# Designing a minibinder for carboxyvinyl-carboxyphosphonate phosphorylmutase

A site that combines a β-strand, hydrophobic side chains and scattered charges poses a mixed chemical problem. A binder has to satisfy backbone hydrogen bonds and cover nonpolar surface without burying an unpaired charge. The target here is carboxyvinyl-carboxyphosphonate phosphorylmutase from Enterobacteriaceae, and the sequence used may cover only part of the protein.

Target sequence: MMNFALLHQQDGPLLIANVWDVSSARTAQAAGYQAMGTSSAAIAATYGYDDGDGITFAELHHLLVRLRACCPLPLTVDMEYGYGESPEQIIDNLLTLAELGVAGANLEDSRVQQGKRMLRILLNLHHY

Starting binder, 63 residues: RLLSILEERFNGRLEREFEEEEELPSGRVRRYRVRVYRDRNVNIYLIYADDDDDRVVVEFEVV

All structures are predicted, and every binding outcome is computed from them rather than measured.

At the start, Val56, Val58 and Phe60 on binder strand 4 form backbone hydrogen bonds with target Leu107, Ala105 and Ala103, respectively. Binder helix 1 lies against target Pro87, Ile91 and Leu107. Each step makes substitutions in the incumbent, the best design so far, and is judged against it.

## Step 1: E59I

Given E59I, the variant is expected to surpass the starting design in binding. On binder strand 4, Glu59 rests against target Phe4, whereas Ile59 meets target Met118. The pose shifts, and binder Val58 picks up target Leu94. Replacing a carboxylate with a branched hydrocarbon plausibly suits these nonpolar neighbours. E59I is carried forward.

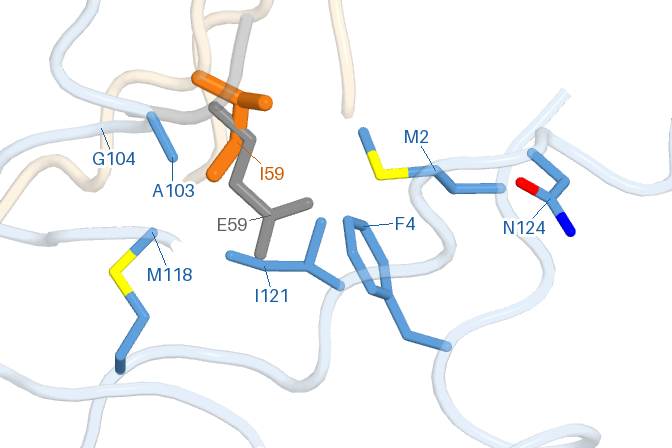
E59I near target Phe4, Met118 and Ile121, with the old side chain gray, the new one orange and target residues blue. The close-ups each come from a single predicted structure, whose polar contacts are dashed; only those that persist from model to model count as bonds in the text.

## Step 2: L6K/R55D

The binder carrying L6K/R55D underperforms the incumbent in predicted binding. Beforehand, binder Leu6 in helix 1 contacts target Leu107, and binder loop residue Arg55 forms a salt bridge with target Glu108. The variant cannot be placed reliably, so its contacts are unknown. Lysine beside a leucine and aspartate facing a glutamate are both plausible liabilities. Neither is kept.

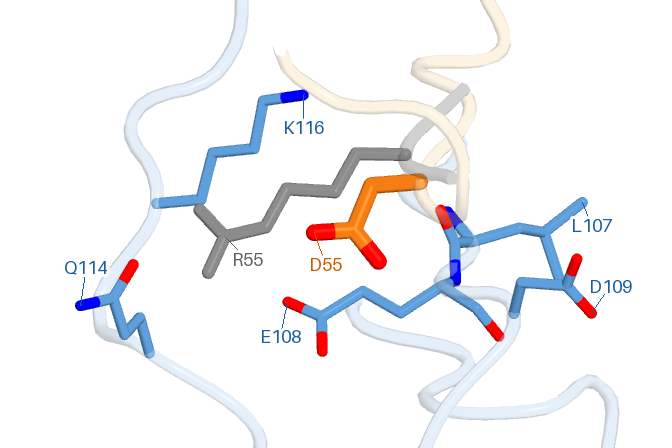
R55D laid onto the earlier design's pose, near target Glu108, Asp109 and Gln114.

## Step 3: Y45H/D54S

Benchmarked against the incumbent, Y45H/D54S ranks higher for computed binding. On binder strand 3, Tyr45 leans on target Leu125, while His45 instead lies against target Tyr128 and hydrogen-bonds to it. Binder loop residue Ser54 keeps the backbone hydrogen bond that Asp54 makes with target Asp109, without setting two negative charges together. Either change could account for the gain, and both are retained.

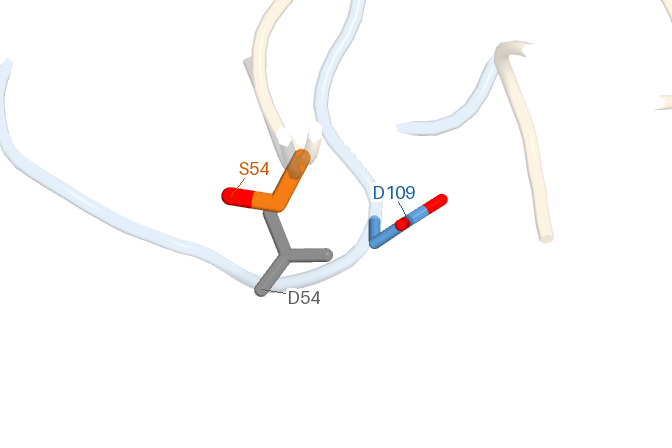
D54S beside target Asp109.

## Step 4: L6Y/H45Y

Compared with the incumbent, L6Y/H45Y produces far looser predicted binding. Binder Leu6 grazes target Ile91, Leu94 and Leu107 in the incumbent, and binder His45 bonds to target Tyr128. No dependable pose emerges for the variant. Tyrosine may be too bulky at position 6, and the reversion at 45 presumably forfeits the hydrogen bond. The incumbent stands.

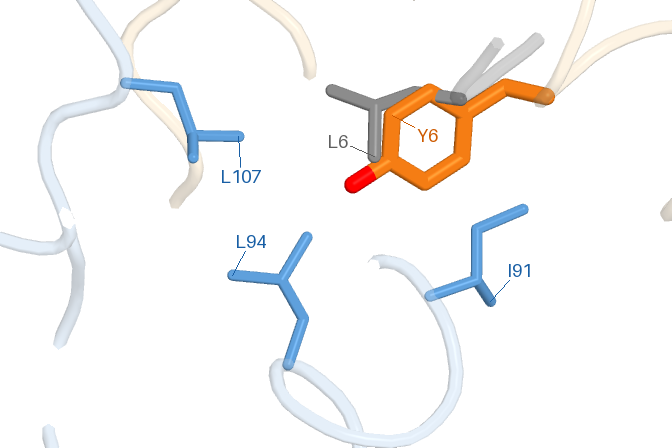
L6Y among target Ile91, Leu94 and Leu107.

## Step 5: L2K/L6H

Applied to the incumbent, L2K/L6H is predicted to disfavor binding. Binder Leu2 in helix 1 sits against target Leu107 and Glu108, with a backbone hydrogen bond to Asp109. The variant adopts a different pose, in which its Lys2 only brushes target His127 and its His6 hydrogen-bonds to target Glu88. Making this helix face polar probably unseats it, and the pair is dropped.

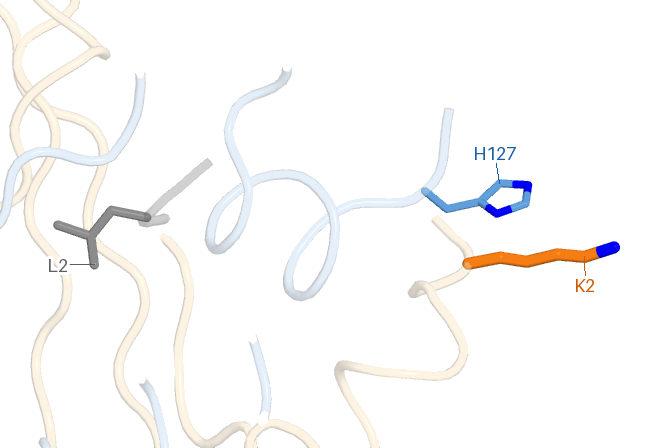
L2K near target His127, with the old binder laid onto the new pose.

## Step 6: I5W/H45V

When I5W/H45V is applied, the modelled association weakens. Binder Ile5 in helix 1 touches target Pro87 and Ile91, but Trp5 reaches only Pro87 in a shifted pose. Binder Val45 still meets target Tyr128, though its side chain cannot hydrogen-bond. The bulky indole, the missing bond or both may be responsible. The incumbent is unchanged.

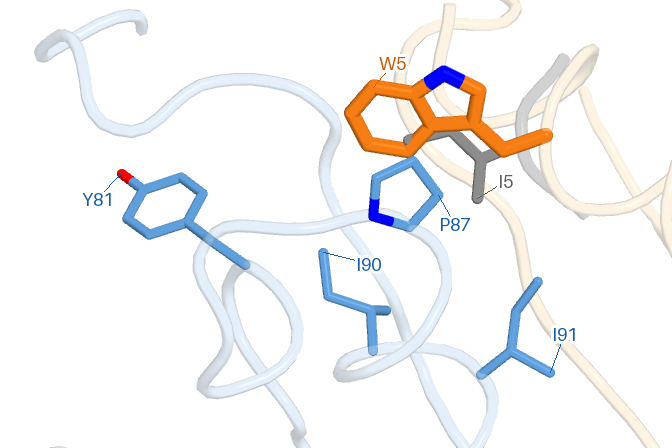
I5W with target Tyr81, Pro87, Ile90 and Ile91.

## Step 7: E8R

Given E8R, the variant is expected to roughly equal the incumbent in binding. Neither glutamate nor arginine at this helix 1 position holds a lasting contact with the target, which may be why reversing the charge matters little. Binder Phe10 gains a contact with target Leu94 to no evident benefit. Glu8 stays.

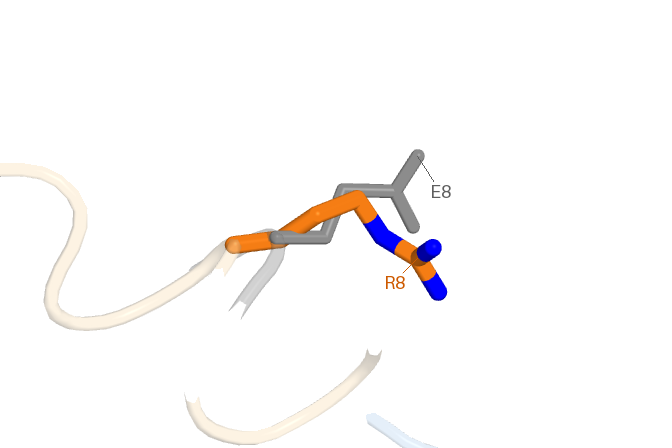
E8R, with no target residue close enough to draw.

## Step 8: E20Y/V58Y

With E20Y/V58Y, the binder falls far below the incumbent in predicted binding. Glu20 on binder strand 1 contacts target Leu125 and hydrogen-bonds to His127, while binder Val58 pairs with target Ala105 and touches Leu94. The variant has no trustworthy pose. A large ring at 58 could crowd the paired strands, although losing Glu20 may matter too. Both substitutions are discarded.

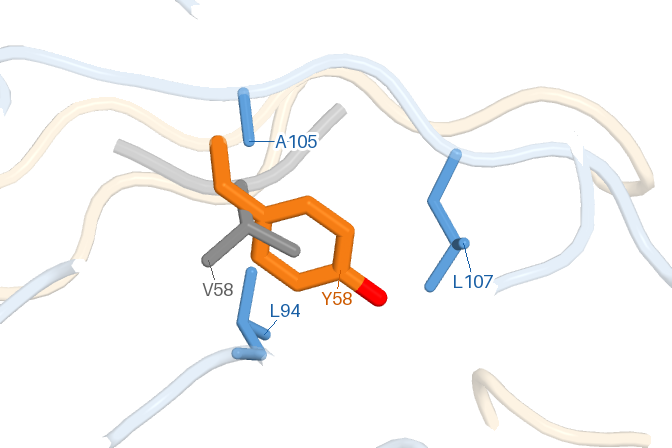
V58Y near target Leu94, Ala105 and Leu107.

## Step 9: R55K/V56I

Set against the incumbent, R55K/V56I ranks higher for predicted binding. Local contacts, where the binder's loop enters strand 4, are unchanged: Lys55 lies against target Glu108, and Ile56 keeps the backbone bond to target Leu107. Further away, binder Leu2 gains target Tyr81 and Ile90. Helix 1 may settle more snugly, but the contacts do not reveal which substitution helps. Both go forward.

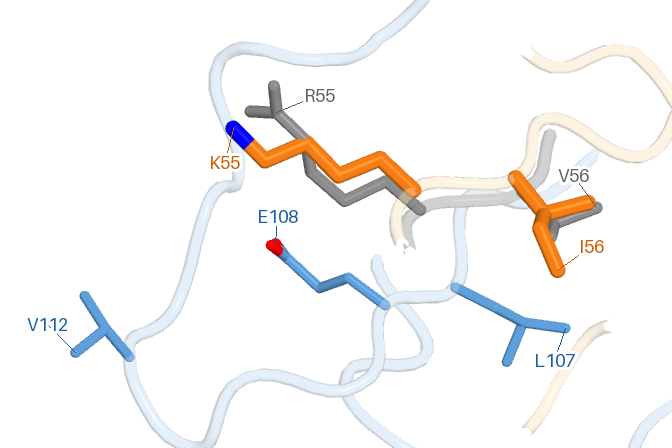
R55K/V56I with target Leu107, Glu108 and Val112.

## Step 10: I5A/F60Y

Relative to the incumbent, I5A/F60Y produces tighter modelled binding. On binder strand 4, Tyr60 keeps the phenylalanine's contacts with target Leu97, Ala98, Val102, Ala103 and Gly104, and adds a hydrogen bond to the backbone of target Leu94. Binder Ala5 retains target Pro87 but gives up Ile91, which binder Leu2 and Leu6 take up as the pose shifts. Leu2 also leaves target Tyr81, Glu108 and Asp109.

The hydroxyl may anchor the ring while the smaller alanine lets the helix reseat. Both join the incumbent.

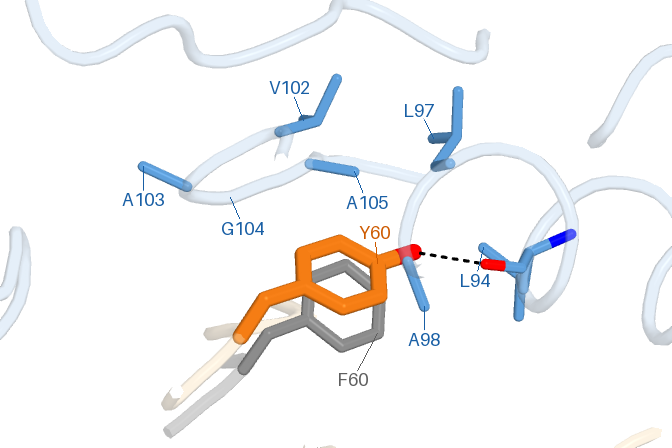
F60Y among target Leu94, Leu97, Ala98 and Val102.

## Step 11: L6I/D53P

Introduced into the incumbent, L6I/D53P is computed to favor binding. Binder Ile6 contacts target Ile91 as leucine does, and loop position 53 has no persistent target partner before or after. Elsewhere, binder Glu22 trades target Ile121 for a salt bridge with Arg120, binder Ile47 reaches Ile121, and binder Glu8 no longer sits near the like charge of target Glu88. Proline might stiffen the loop, but its effect is not isolated. Both substitutions are kept.

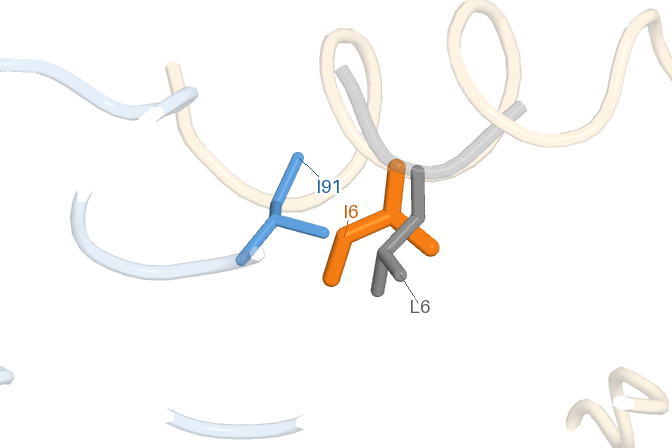
L6I beside target Ile91.

## Step 12: R1S/L14Y

When R1S/L14Y is applied, predicted binding persists essentially unchanged. Neither binder loop position engages the target steadily beforehand. Afterwards, Ser1 merely skims target Asp109 and Tyr14 remains uninvolved. Binder Leu2 and Ser54 gain backbone bonds to target Asp109 while binder Glu20 loses its bond to target His126, possibly an even trade. The pair is not adopted.

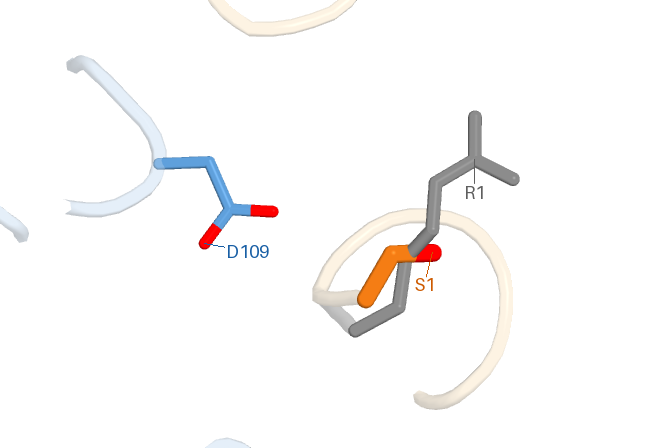
R1S near target Asp109.

## Step 13: F18Y/L46I

Given F18Y/L46I, binding is expected to be about level with the incumbent's. On binder strand 1, Phe18 contacts target His127, whereas Tyr18 contacts Leu125. Position 46 on binder strand 3 stays out of the interface. Binder Glu20 loses its bonds to the target backbone, perhaps offset by binder Val58 meeting target Leu94. The incumbent remains.

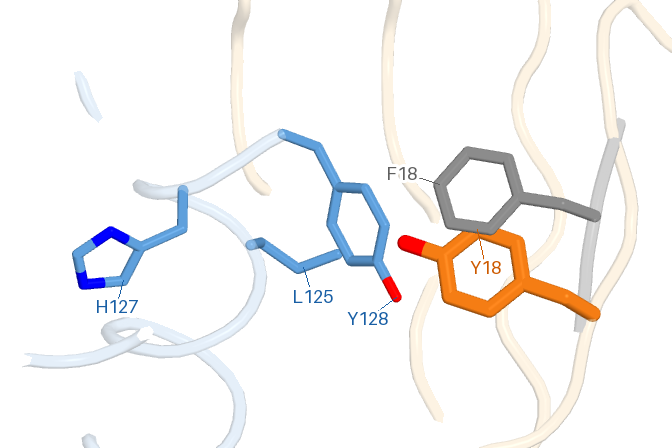
F18Y with target Leu125, His127 and Tyr128.

## Step 14: L2I/I59Y

The binder carrying L2I/I59Y approximately matches the incumbent in computed binding. Its Ile2 keeps target Pro87 and Ile90 and adds Leu107. Its Tyr59 keeps target Phe4 but exchanges Met118 and Tyr128 for Leu122. Both positions seem to accept some variation among largely nonpolar side chains. Leu2 and Ile59 stay.

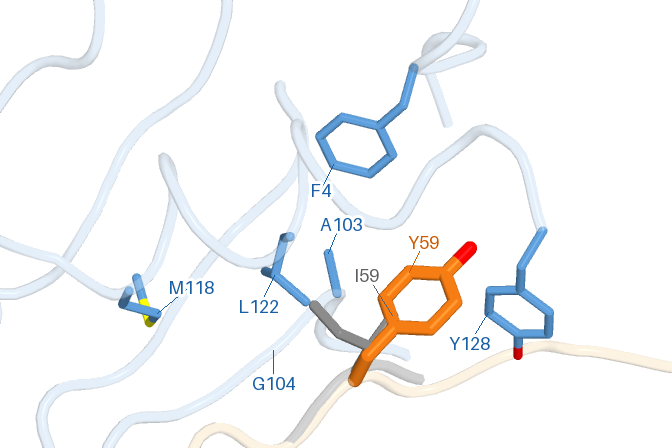
I59Y among target Phe4, Met118, Leu122 and Tyr128.

## Step 15: F10L/Y60F

Benchmarked against the incumbent, F10L/Y60F ranks far lower for predicted binding. In binder helix 1, Phe10 has a glancing contact with target Leu95 that Leu10 lacks. Binder Phe60 occupies the same pocket as tyrosine but cannot bond to the backbone of target Leu94. Together with step 10, this suggests that the hydroxyl matters, though Phe10 could also support the binder's fold. Neither change is kept.

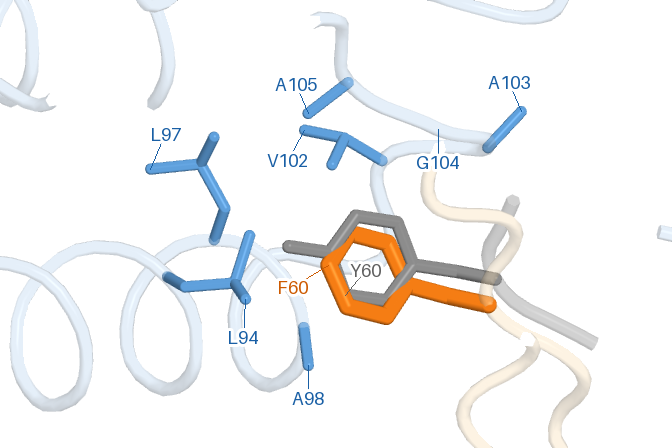
Y60F among target Leu94, Leu97, Ala98 and Val102.

## Step 16: A5I/Y32M

Compared with the incumbent, A5I/Y32M produces looser modelled binding. Binder Ile5 adds target Ile91 to its Pro87 contact, yet binder Leu2 leaves Pro87 and binder Arg9 loses its salt bridge with target Asp92. On binder strand 2, Tyr32 spans target Ile121 and Leu125, while Met32 reaches only Ile121. A larger residue at 5 may displace the helix, consistent with steps 6 and 10, but losing the ring could also contribute. The pair is set aside.

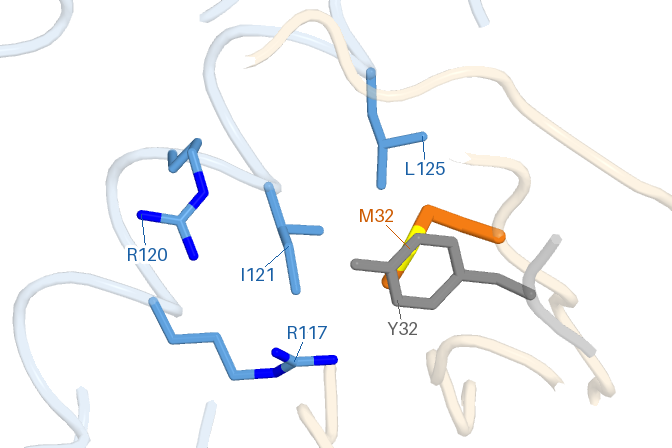
Y32M near target Arg117, Arg120, Ile121 and Leu125.

## Step 17: L2W/F18Y

Applied to the incumbent, L2W/F18Y is predicted to disfavor binding strongly. Binder Trp2 touches target Leu107 in place of leucine's partners, Pro87 and Ile90. Binder Tyr18 loses target His127, binder Glu20 loses its bonds to the target backbone, and binder Glu8 again approaches target Glu88. Since F18Y is tolerated in step 13, tryptophan's bulk is the likelier cause, although it is not tested alone. The incumbent holds.

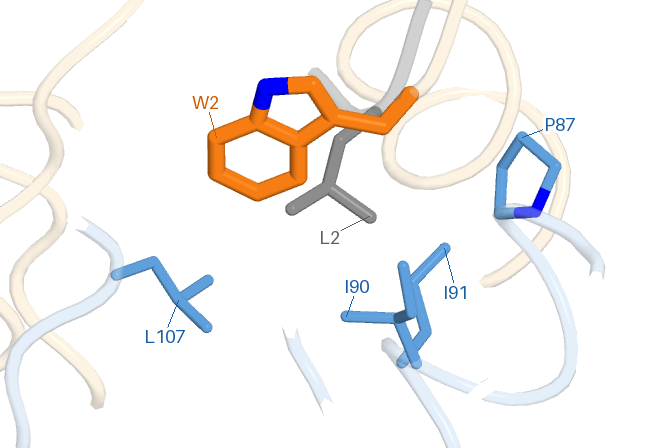
L2W with target Pro87, Ile90, Ile91 and Leu107.

## Step 18: D39W

When D39W is applied, binding is expected to stay about the same. On binder strand 2, Asp39 touches target Leu95, and Trp39 extends to Ala98 and Glu99 as well. However, binder Val42 loses target Ala98 and binder Glu20 loses target His126, so the indole may simply redistribute contact. Asp39 is retained.

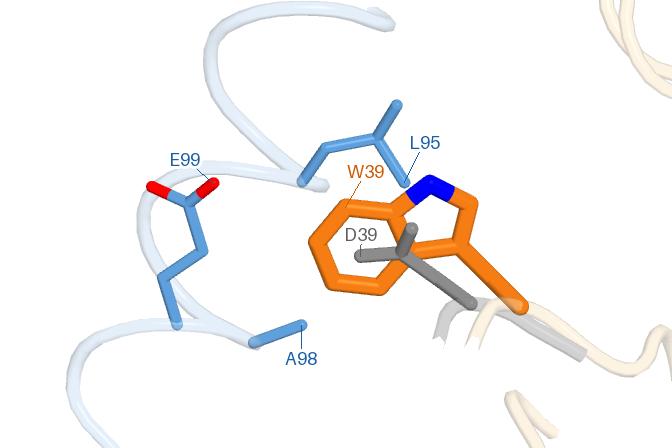
D39W beside target Leu95, Ala98 and Glu99.

## The resulting design: I5A/L6I/Y45H/D53P/D54S/R55K/V56I/E59I/F60Y

The overall best is the incumbent from step 11. Its predicted binding is far better than that of the starting design, and its interface is modelled with confidence.

Final sequence: RLLSAIEERFNGRLEREFEEEEELPSGRVRRYRVRVYRDRNVNIHLIYADDDPSKIVVIYEVV

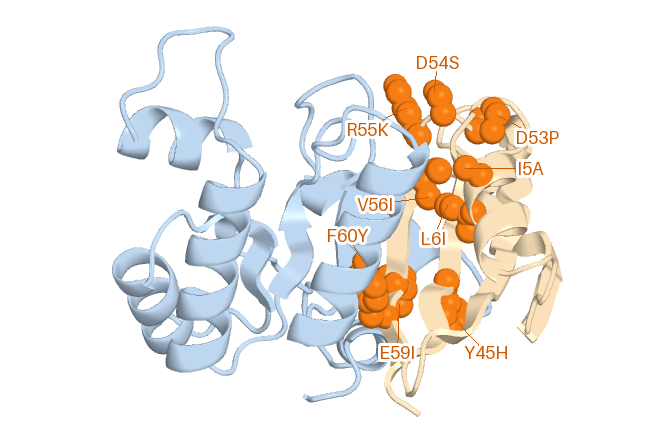
The final complex, with the target pale blue, the binder pale orange and side chains that differ from the start as orange spheres.

## What this target wants from a binder

The predictions favor a paired strand at the centre, with binder positions 56, 58 and 60 bonding to the backbone of target Leu107, Ala105 and Ala103. Branched nonpolar residues suit binder positions 56 to 59, with Ile59 against target Phe4, Met118 and Tyr128. Tyrosine at 60 both fills a hydrophobic pocket and bonds to the backbone of target Leu94. Only E59I is isolated as a gain, so the other preferences are inferred from paired substitutions and contacts.

On binder helix 1, the models favor leucine or isoleucine at 2 and 6 and a small residue at 5, facing target Pro87, Ile90 and Ile91. Around this core, the favored design has matched polar partners: binder His45 bonds to target Tyr128, and binder Arg9, Glu22 and Arg40 form salt bridges with target Asp92, Arg120 and Glu99, respectively.

The predictions argue against charged or bulky aromatic residues at binder positions 2 and 6, large side chains at 5 and 58, and acids at 54, 55 and 59. They also discourage giving up the side-chain hydrogen bonds at 45 and 60. Reversing the charge at 8 or enlarging the side chain at 39 brings no predicted gain.